# Side-chain substitutions in a minibinder against an anti-sigma factor antagonist

A protein surface that mixes exposed hydrophobic groups with glycines, serines and carboxylates poses a problem of both shape and solvation: a binder must cover the nonpolar parts while leaving the polar groups a partner or access to water. The target here, an anti-sigma factor antagonist from Spirochaetota, presents such a site, built mostly from helices.

Target sequence: MDNINIAKDVRPGCVLLTVTGAVSSYTYGEFESRVHGALKENHVVLDLSGVTAMSSSGLGVLISAYDEGLKYQRRLCILNPSESVRRAIELTGFSEMFTVIKSLDELD

The starting design is a 90-residue minibinder that meets the site with its third and fourth helices.

Starting sequence: PSEKERELRRLIREAKEAAAKIKDGEAERRLYELVLAPDFDALYELLMRVYASDIRFLDSKGRPVKKLDVLVRLMSLAMKIQRVKEEIAQ

Computed backbone of the complex, before any changes:
Amino acid sequence: MDNINIAKDVRPGCVLLTVTGAVSSYTYGEFESRVHGALKENHVVLDLSGVTAMSSSGLGVLISAYDEGLKYQRRLCILNPSESVRRAIELTGFSEMFTVIKSLDELD
Amino acid sequence: PSEKERELRRLIREAKEAAAKIKDGEAERRLYELVLAPDFDALYELLMRVYASDIRFLDSKGRPVKKLDVLVRLMSLAMKIQRVKEEIAQ
Repeated sequence: MDNINIAKDVRPGCVLLTVTGAVSSYTYGEFESRVHGALKENHVVLDLSGVTAMSSSGLGVLISAYDEGLKYQRRLCILNPSESVRRAIELTGFSEMFTVIKSLDELD
Repeated sequence: PSEKERELRRLIREAKEAAAKIKDGEAERRLYELVLAPDFDALYELLMRVYASDIRFLDSKGRPVKKLDVLVRLMSLAMKIQRVKEEIAQ
């Protein structure tokens, strides 16, 4: 059974979600709910450094969250993606749509 | 019809409108089918193939639109449609 943990930190100007575990066909629903919920509050930063696997459904959540952010003029940024997430993003052909950063200082 | 059923009908209509921008009948039909009843691996593969192609994307007035915008919208709709269907099934 794949497990996911998502910690939320409300910061000035954004919501930081720290994701640990696998984003899979079994966990993507919780991932989607948490990301879209945070976008209702502010710009969102996803710390994906602890993500061990990212499925096509997980990539779908990222794509749909990006699309939702465009509607509300809210940004979705990916902080410190793990190697597995980075590879998944690079293989998408949609990689140009994601803002990937190494630290919160890059959010000017 | 319930609120969730009305939402589902609206999402399906939006998917049809987005797919209609793809000016290749086979790609349009297949992407629409996959958005309504998603196999996410198959949907993802087809989106990538259509993105890499020379297929034209036009709005209802024949004006060019960005391929990425349409394809991202289709994936987003697939996710939303699946979620609403699951909520209705509960």

All structures and effects on binding are computed, so they are plausible estimates rather than measurements. Each trial makes a substitution in the best design so far, called the reference, and is compared with it.

## 1. D41K

D41K gives a poorer predicted binder. Asp41, on binder helix 3, hydrogen-bonds to target Ser56. Lysine is longer and cannot accept a hydrogen bond with its charged side chain, which may account for the loss, but the variant cannot be placed reliably enough to tell.

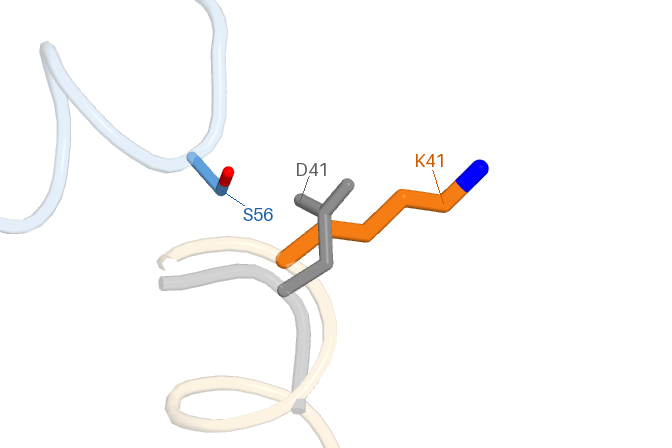
D41K beside target Ser56, with the old side chain in gray, the new one in orange and the target in blue. Throughout, dashed lines are the polar contacts of just the one model drawn; the text goes by what most predictions agree on, which may be fewer bonds.

## 2. Y44L

Y44L comes out ahead in the prediction and becomes the reference. On binder helix 3, Tyr44 lies against target Leu59 and Thr92 and hydrogen-bonds to the Thr92 backbone. Leu44 gives up Thr92 and sits against Ser56 and Leu59.

Other contacts shift too: binder Leu47 reaches target Phe94 and binder Glu86 bonds to target Tyr28, while binder Lys80 loses its salt bridge to target Glu68. The smaller side chain may let the helices settle more favorably.

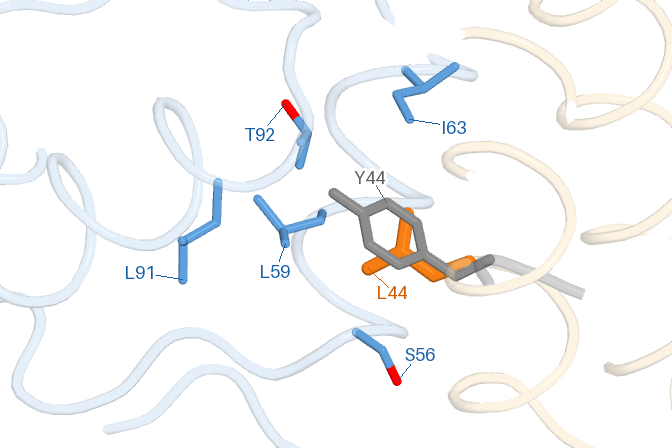
Y44L among target Ser56, Leu59, Ile63, Leu91 and Thr92.

## 3. M79R

With M79R, the design is a far poorer predicted binder. Met79, on binder helix 4, covers target Tyr28, Gly60 and Val61. The arginine variant has no dependable modelled arrangement, but burying a charge against this largely nonpolar patch is probably costly.

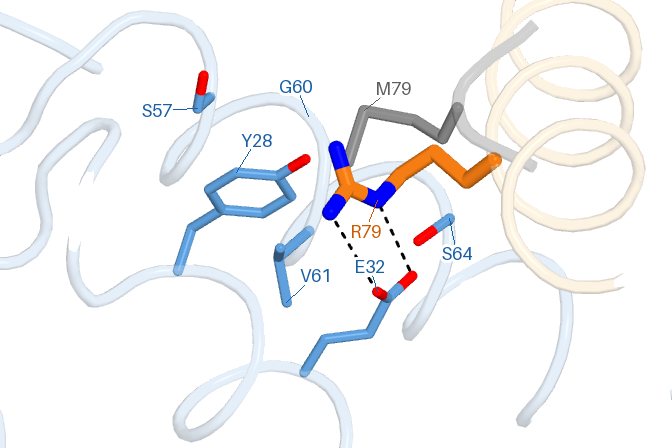
M79R with nearby target residues, including Tyr28, Gly60 and Val61.

## 4. F40D

F40D comes out behind in the prediction. Phe40, on binder helix 3, touches target Tyr28, Ser56 and Ser57. Aspartate stays against the serines and hydrogen-bonds to Ser57, but leaves Tyr28, and binder Asp41 loses its bond to target Ser56. The new polar contact apparently does not repay the loss of nonpolar cover.

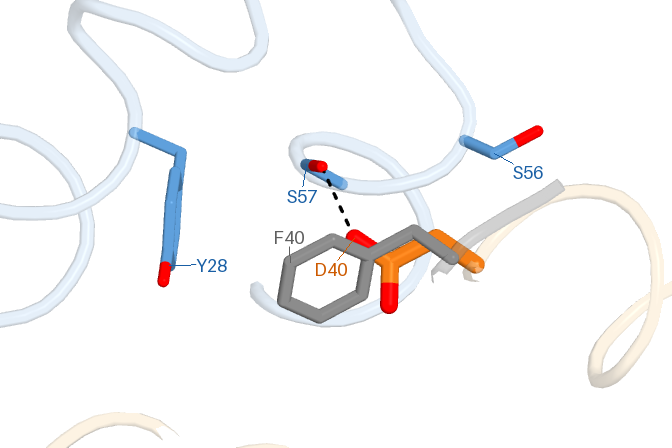
F40D beside target Tyr28, Ser56 and Ser57.

## 5. Y51W

Y51W yields a poorer predicted binder. Tyr51, on binder helix 3, rests on target loop residue Phe94 and hydrogen-bonds to target Glu96. Tryptophan keeps Phe94 and lies against target Gly93, bonding to its backbone instead. The result suggests that the hydroxyl–carboxylate pairing, or the smaller ring, suits this loop better.

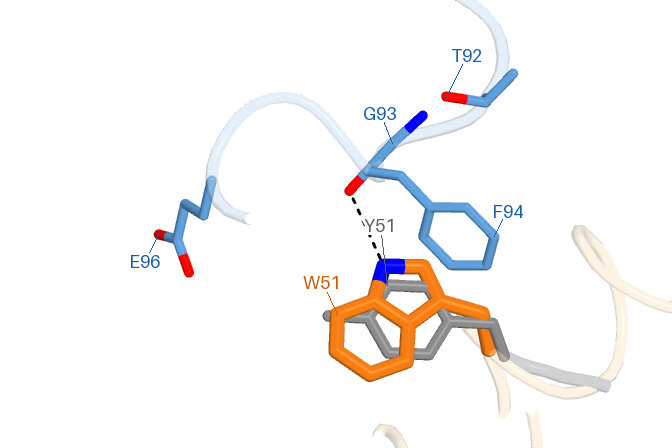
Y51W near target Thr92, Gly93, Phe94 and Glu96.

## 6. M48S

M48S is a far better predicted binder and is carried forward alongside Y44L. Met48, on binder helix 3, leans on target Thr92, whereas serine hydrogen-bonds to that residue's backbone. Binder Leu44, Tyr51 and Met79 gain contact with target Thr92, Gly93 and Ser64, respectively, although binder Glu86 releases target Tyr28. A short hydroxyl side chain plausibly satisfies the backbone while letting its neighbors approach.

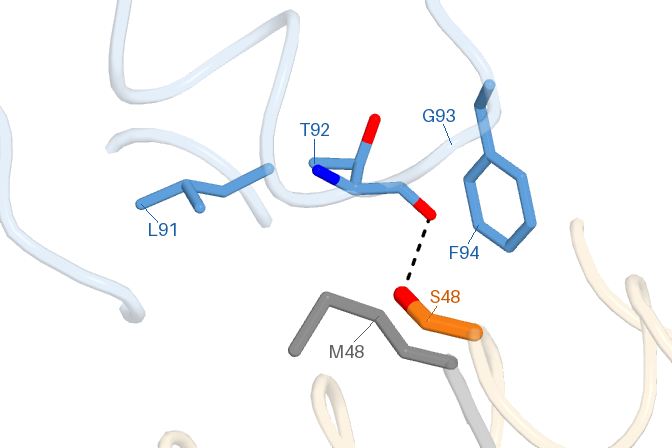
M48S beside target Leu91, Thr92, Gly93 and Phe94.

## 7. F40D

F40D, now made in the Ser48 reference, comes out far behind in the prediction. Aspartate again bonds to target Ser57 but loses the ring's packing against Tyr28 and Ser57. Partly shielding a carboxylate from water may cost more than the bond returns.

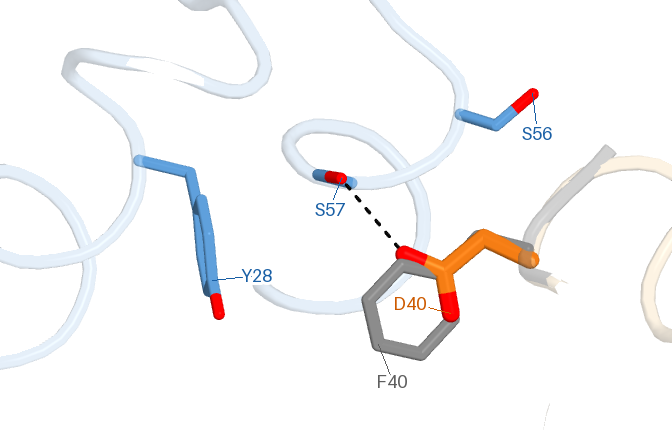
F40D with target Tyr28, Ser56 and Ser57.

## 8. M75L

M75L makes a far poorer predicted binder. From binder helix 4, either side chain contacts target Gly60 and Ile63, though binder Leu44 loses target Thr92 in the variant. That hardly explains so large an effect. Unbranched methionine may fit the surface above the glycine in a way that leucine cannot.

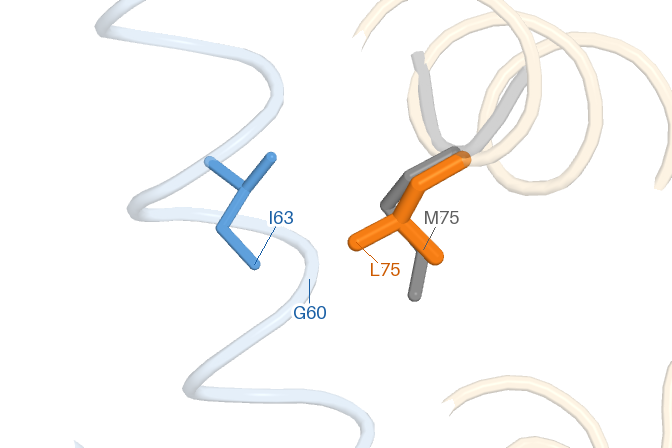
M75L against target Gly60 and Ile63.

## 9. V72A

V72A comes out ahead in the prediction and joins Y44L + M48S in the reference. Val72, on binder helix 4, contacts target Ile63, Asp67 and Met97, while alanine meets Tyr66 and Asp67. Binder Leu68 gains target Glu96 and Met97, and binder Asp69 bonds to target Tyr66. Less bulk may seat this part of the helix more closely, outweighing contacts lost by binder Leu44, Leu47 and Met79.

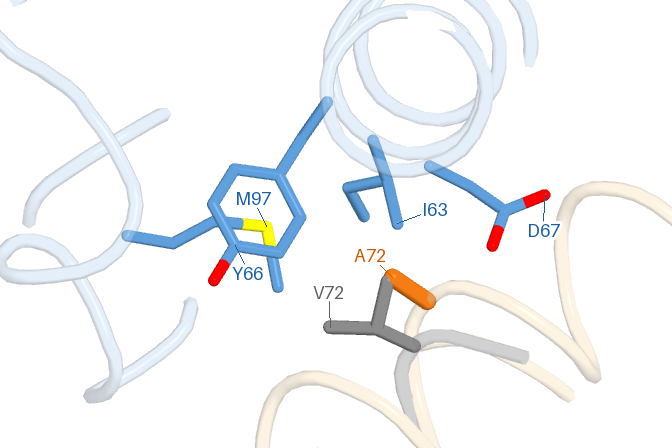
V72A among target Ile63, Tyr66, Asp67 and Met97.

## 10. L46A

L46A leaves predicted binding about the same and is not retained. Neither side chain at this position on binder helix 3 makes a persistent target contact, which is consistent with the outcome.

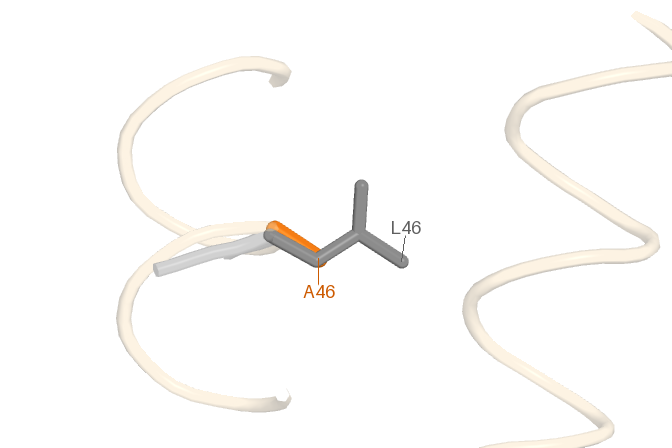
L46A, with no target residue near enough to be drawn.

## 11. M75L

In the Ala72 reference, M75L falls far behind in the prediction. Leucine still touches target Gly60 and Ile63, but binder Phe40 loses target Tyr28, Ser56 and Ser57. A shape mismatch on helix 4 may therefore disturb the seating of helix 3.

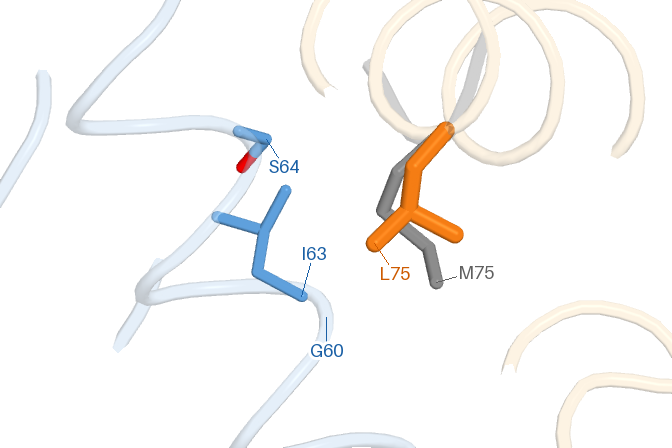
M75L beside target Gly60, Ile63 and Ser64.

## 12. L44A

The L44A variant is a poorer predicted binder. Binder Leu44 reaches target Ser56 and Leu59, whereas alanine holds no lasting contact. Together with the tyrosine result, this suggests a space suited to a medium-sized nonpolar side chain.

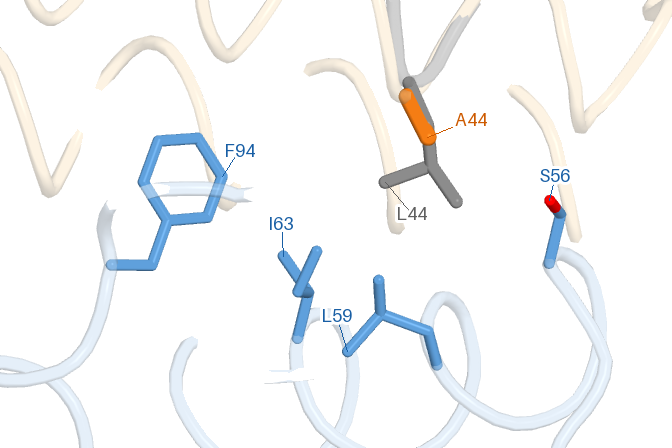
L44A near target Ser56, Leu59, Ile63 and Phe94.

## 13. D69M

D69M comes out level in the prediction, so the reference stands. Asp69, on binder helix 4, bonds to target Tyr66 and touches target Leu70. Methionine keeps only Leu70, implying that the hydrogen bond adds little or that nonpolar contact compensates.

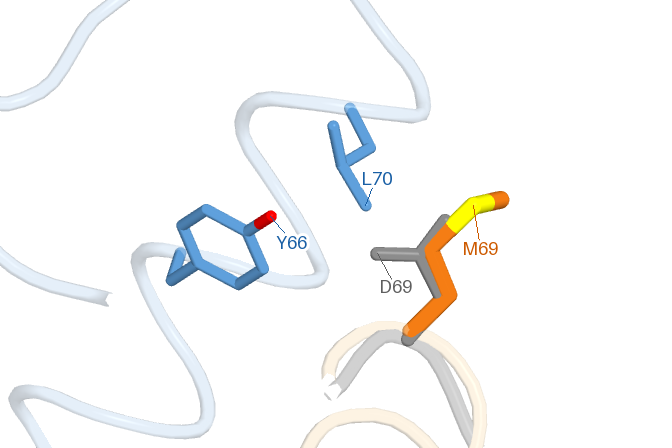
D69M beside target Tyr66 and Leu70.

## 14. F40V

F40V is a comparable predicted binder, and Phe40 stays in the reference. Valine retains target Ser56 but lacks the ring's contacts with Tyr28 and Ser57. Losing Tyr28 is thus unlikely to explain the aspartate results alone, and charge or polarity is the more probable cause.

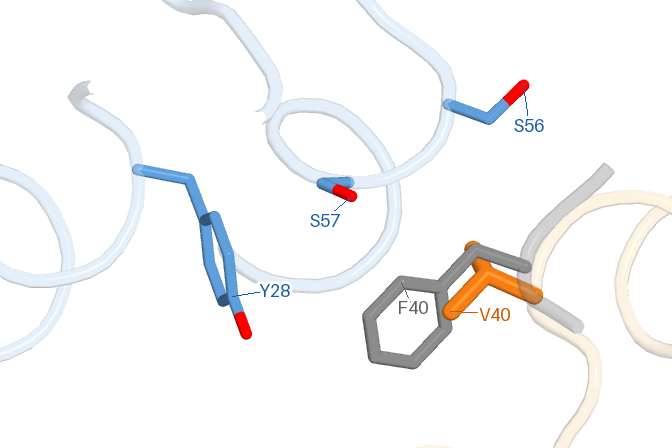
F40V with target Tyr28, Ser56 and Ser57.

## 15. S48R

Predicted binding is essentially unchanged by S48R, which is not carried forward. Arginine replaces the binder serine's backbone hydrogen bond to target Thr92 with packing against that residue. Neither small size nor that bond therefore seems essential. Polarity may be what sets both apart from methionine, though the contacts do not settle this.

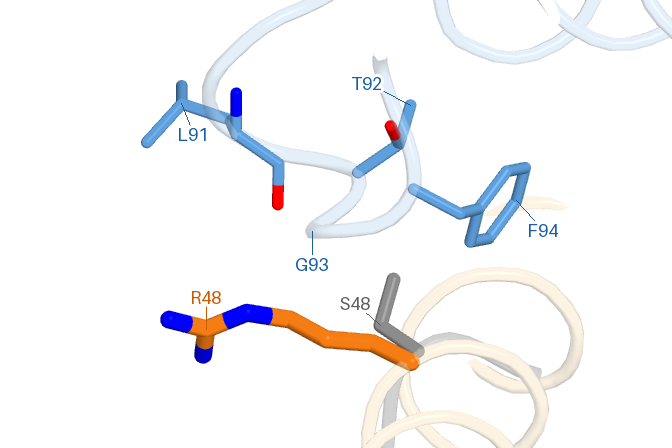
S48R near target Leu91, Thr92, Gly93 and Phe94.

## 16. F40D

F40D in the Ala72 reference is again a poorer predicted binder. Aspartate trades contact with target Tyr28 for a bond to Ser57, and binder Lys80 loses its salt bridge to target Glu68. The recurrence across backgrounds suggests that a carboxylate is unsuited to this position.

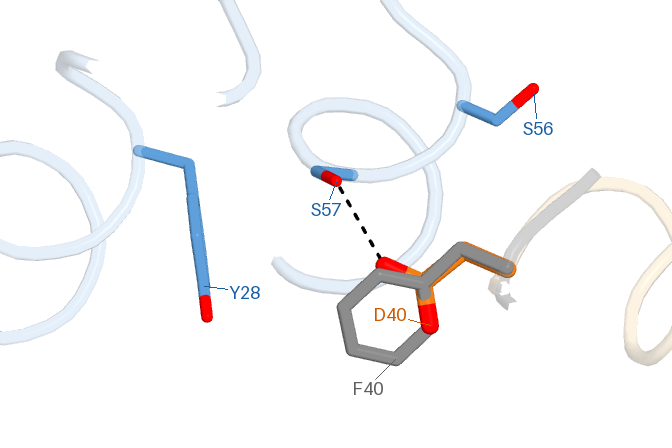
F40D next to target Tyr28, Ser56 and Ser57.

## 17. R73D

R73D comes out behind in the prediction. Arg73, on binder helix 4, lies against target Asp67 and forms a salt bridge with it. Aspartate instead brings like charges together, and the likely repulsion may also explain why binder Asp69 leaves target Leu70 and binder Phe40 leaves target Tyr28.

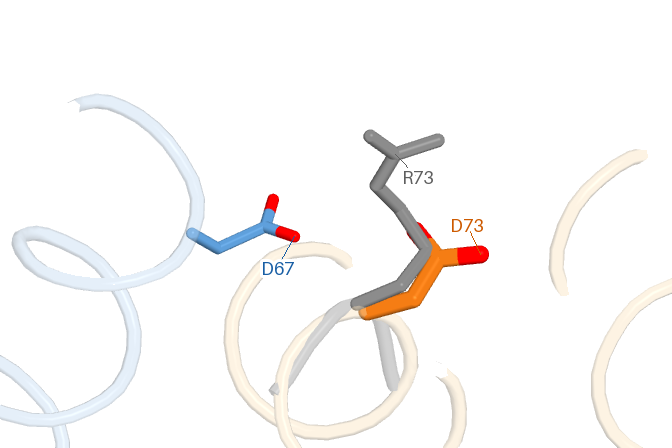
R73D beside target Asp67.

## 18. D69V

D69V ties with the reference in the prediction and is not adopted. Like methionine, valine keeps contact with target Leu70 and gives up the bond to target Tyr66. This binder position appears tolerant of both charged and nonpolar side chains.

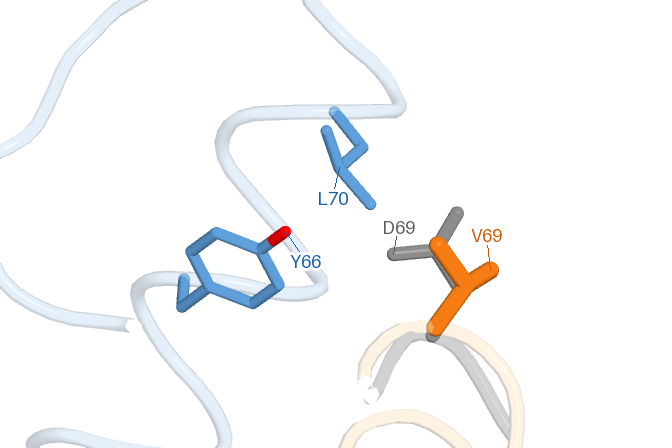
D69V with target Tyr66 and Leu70.

## The resulting design

The best design overall is Y44L + M48S + V72A. It is a far better predicted binder than the start, and its interface is modelled with confidence.

Final sequence: PSEKERELRRLIREAKEAAAKIKDGEAERRLYELVLAPDFDALLELLSRVYASDIRFLDSKGRPVKKLDVLARLMSLAMKIQRVKEEIAQ

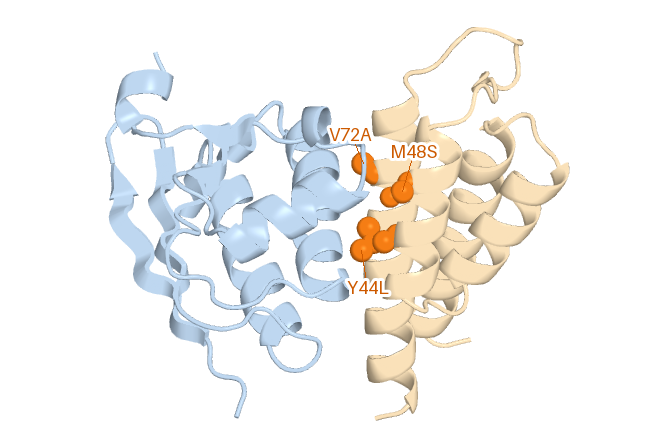
The whole final complex, with the target in pale blue, the binder in pale orange and side chains that differ from the start as orange spheres.

## What this target wants from a binder

On binder helix 4, the predictions favor methionine at 75, over target Gly60 and Ile63, and at 79, over target Tyr28, Gly60 and Val61. They also favor a small residue at 72 and a positive charge at 73, opposite target Asp67. Binder Leu68 and Ser76 add contacts, and binder Lys80 and Arg83 pair with target Glu68 and Glu32, but these positions are untested.

On binder helix 3, the preferences are phenylalanine or valine at 40, aspartate at 41 for target Ser56, leucine at 44 for target Leu59, serine or arginine at 48 beside target Thr92, and tyrosine at 51 for target Phe94 and Glu96. Binder positions 46 and 69 tolerate the substitutions tried.

The predictions argue most strongly against leucine at binder position 75, arginine at 79 and methionine at 48. They also disfavor aspartate at 40 or 73, lysine at 41, tryptophan at 51, and a side chain at 44 as large as tyrosine or as small as alanine.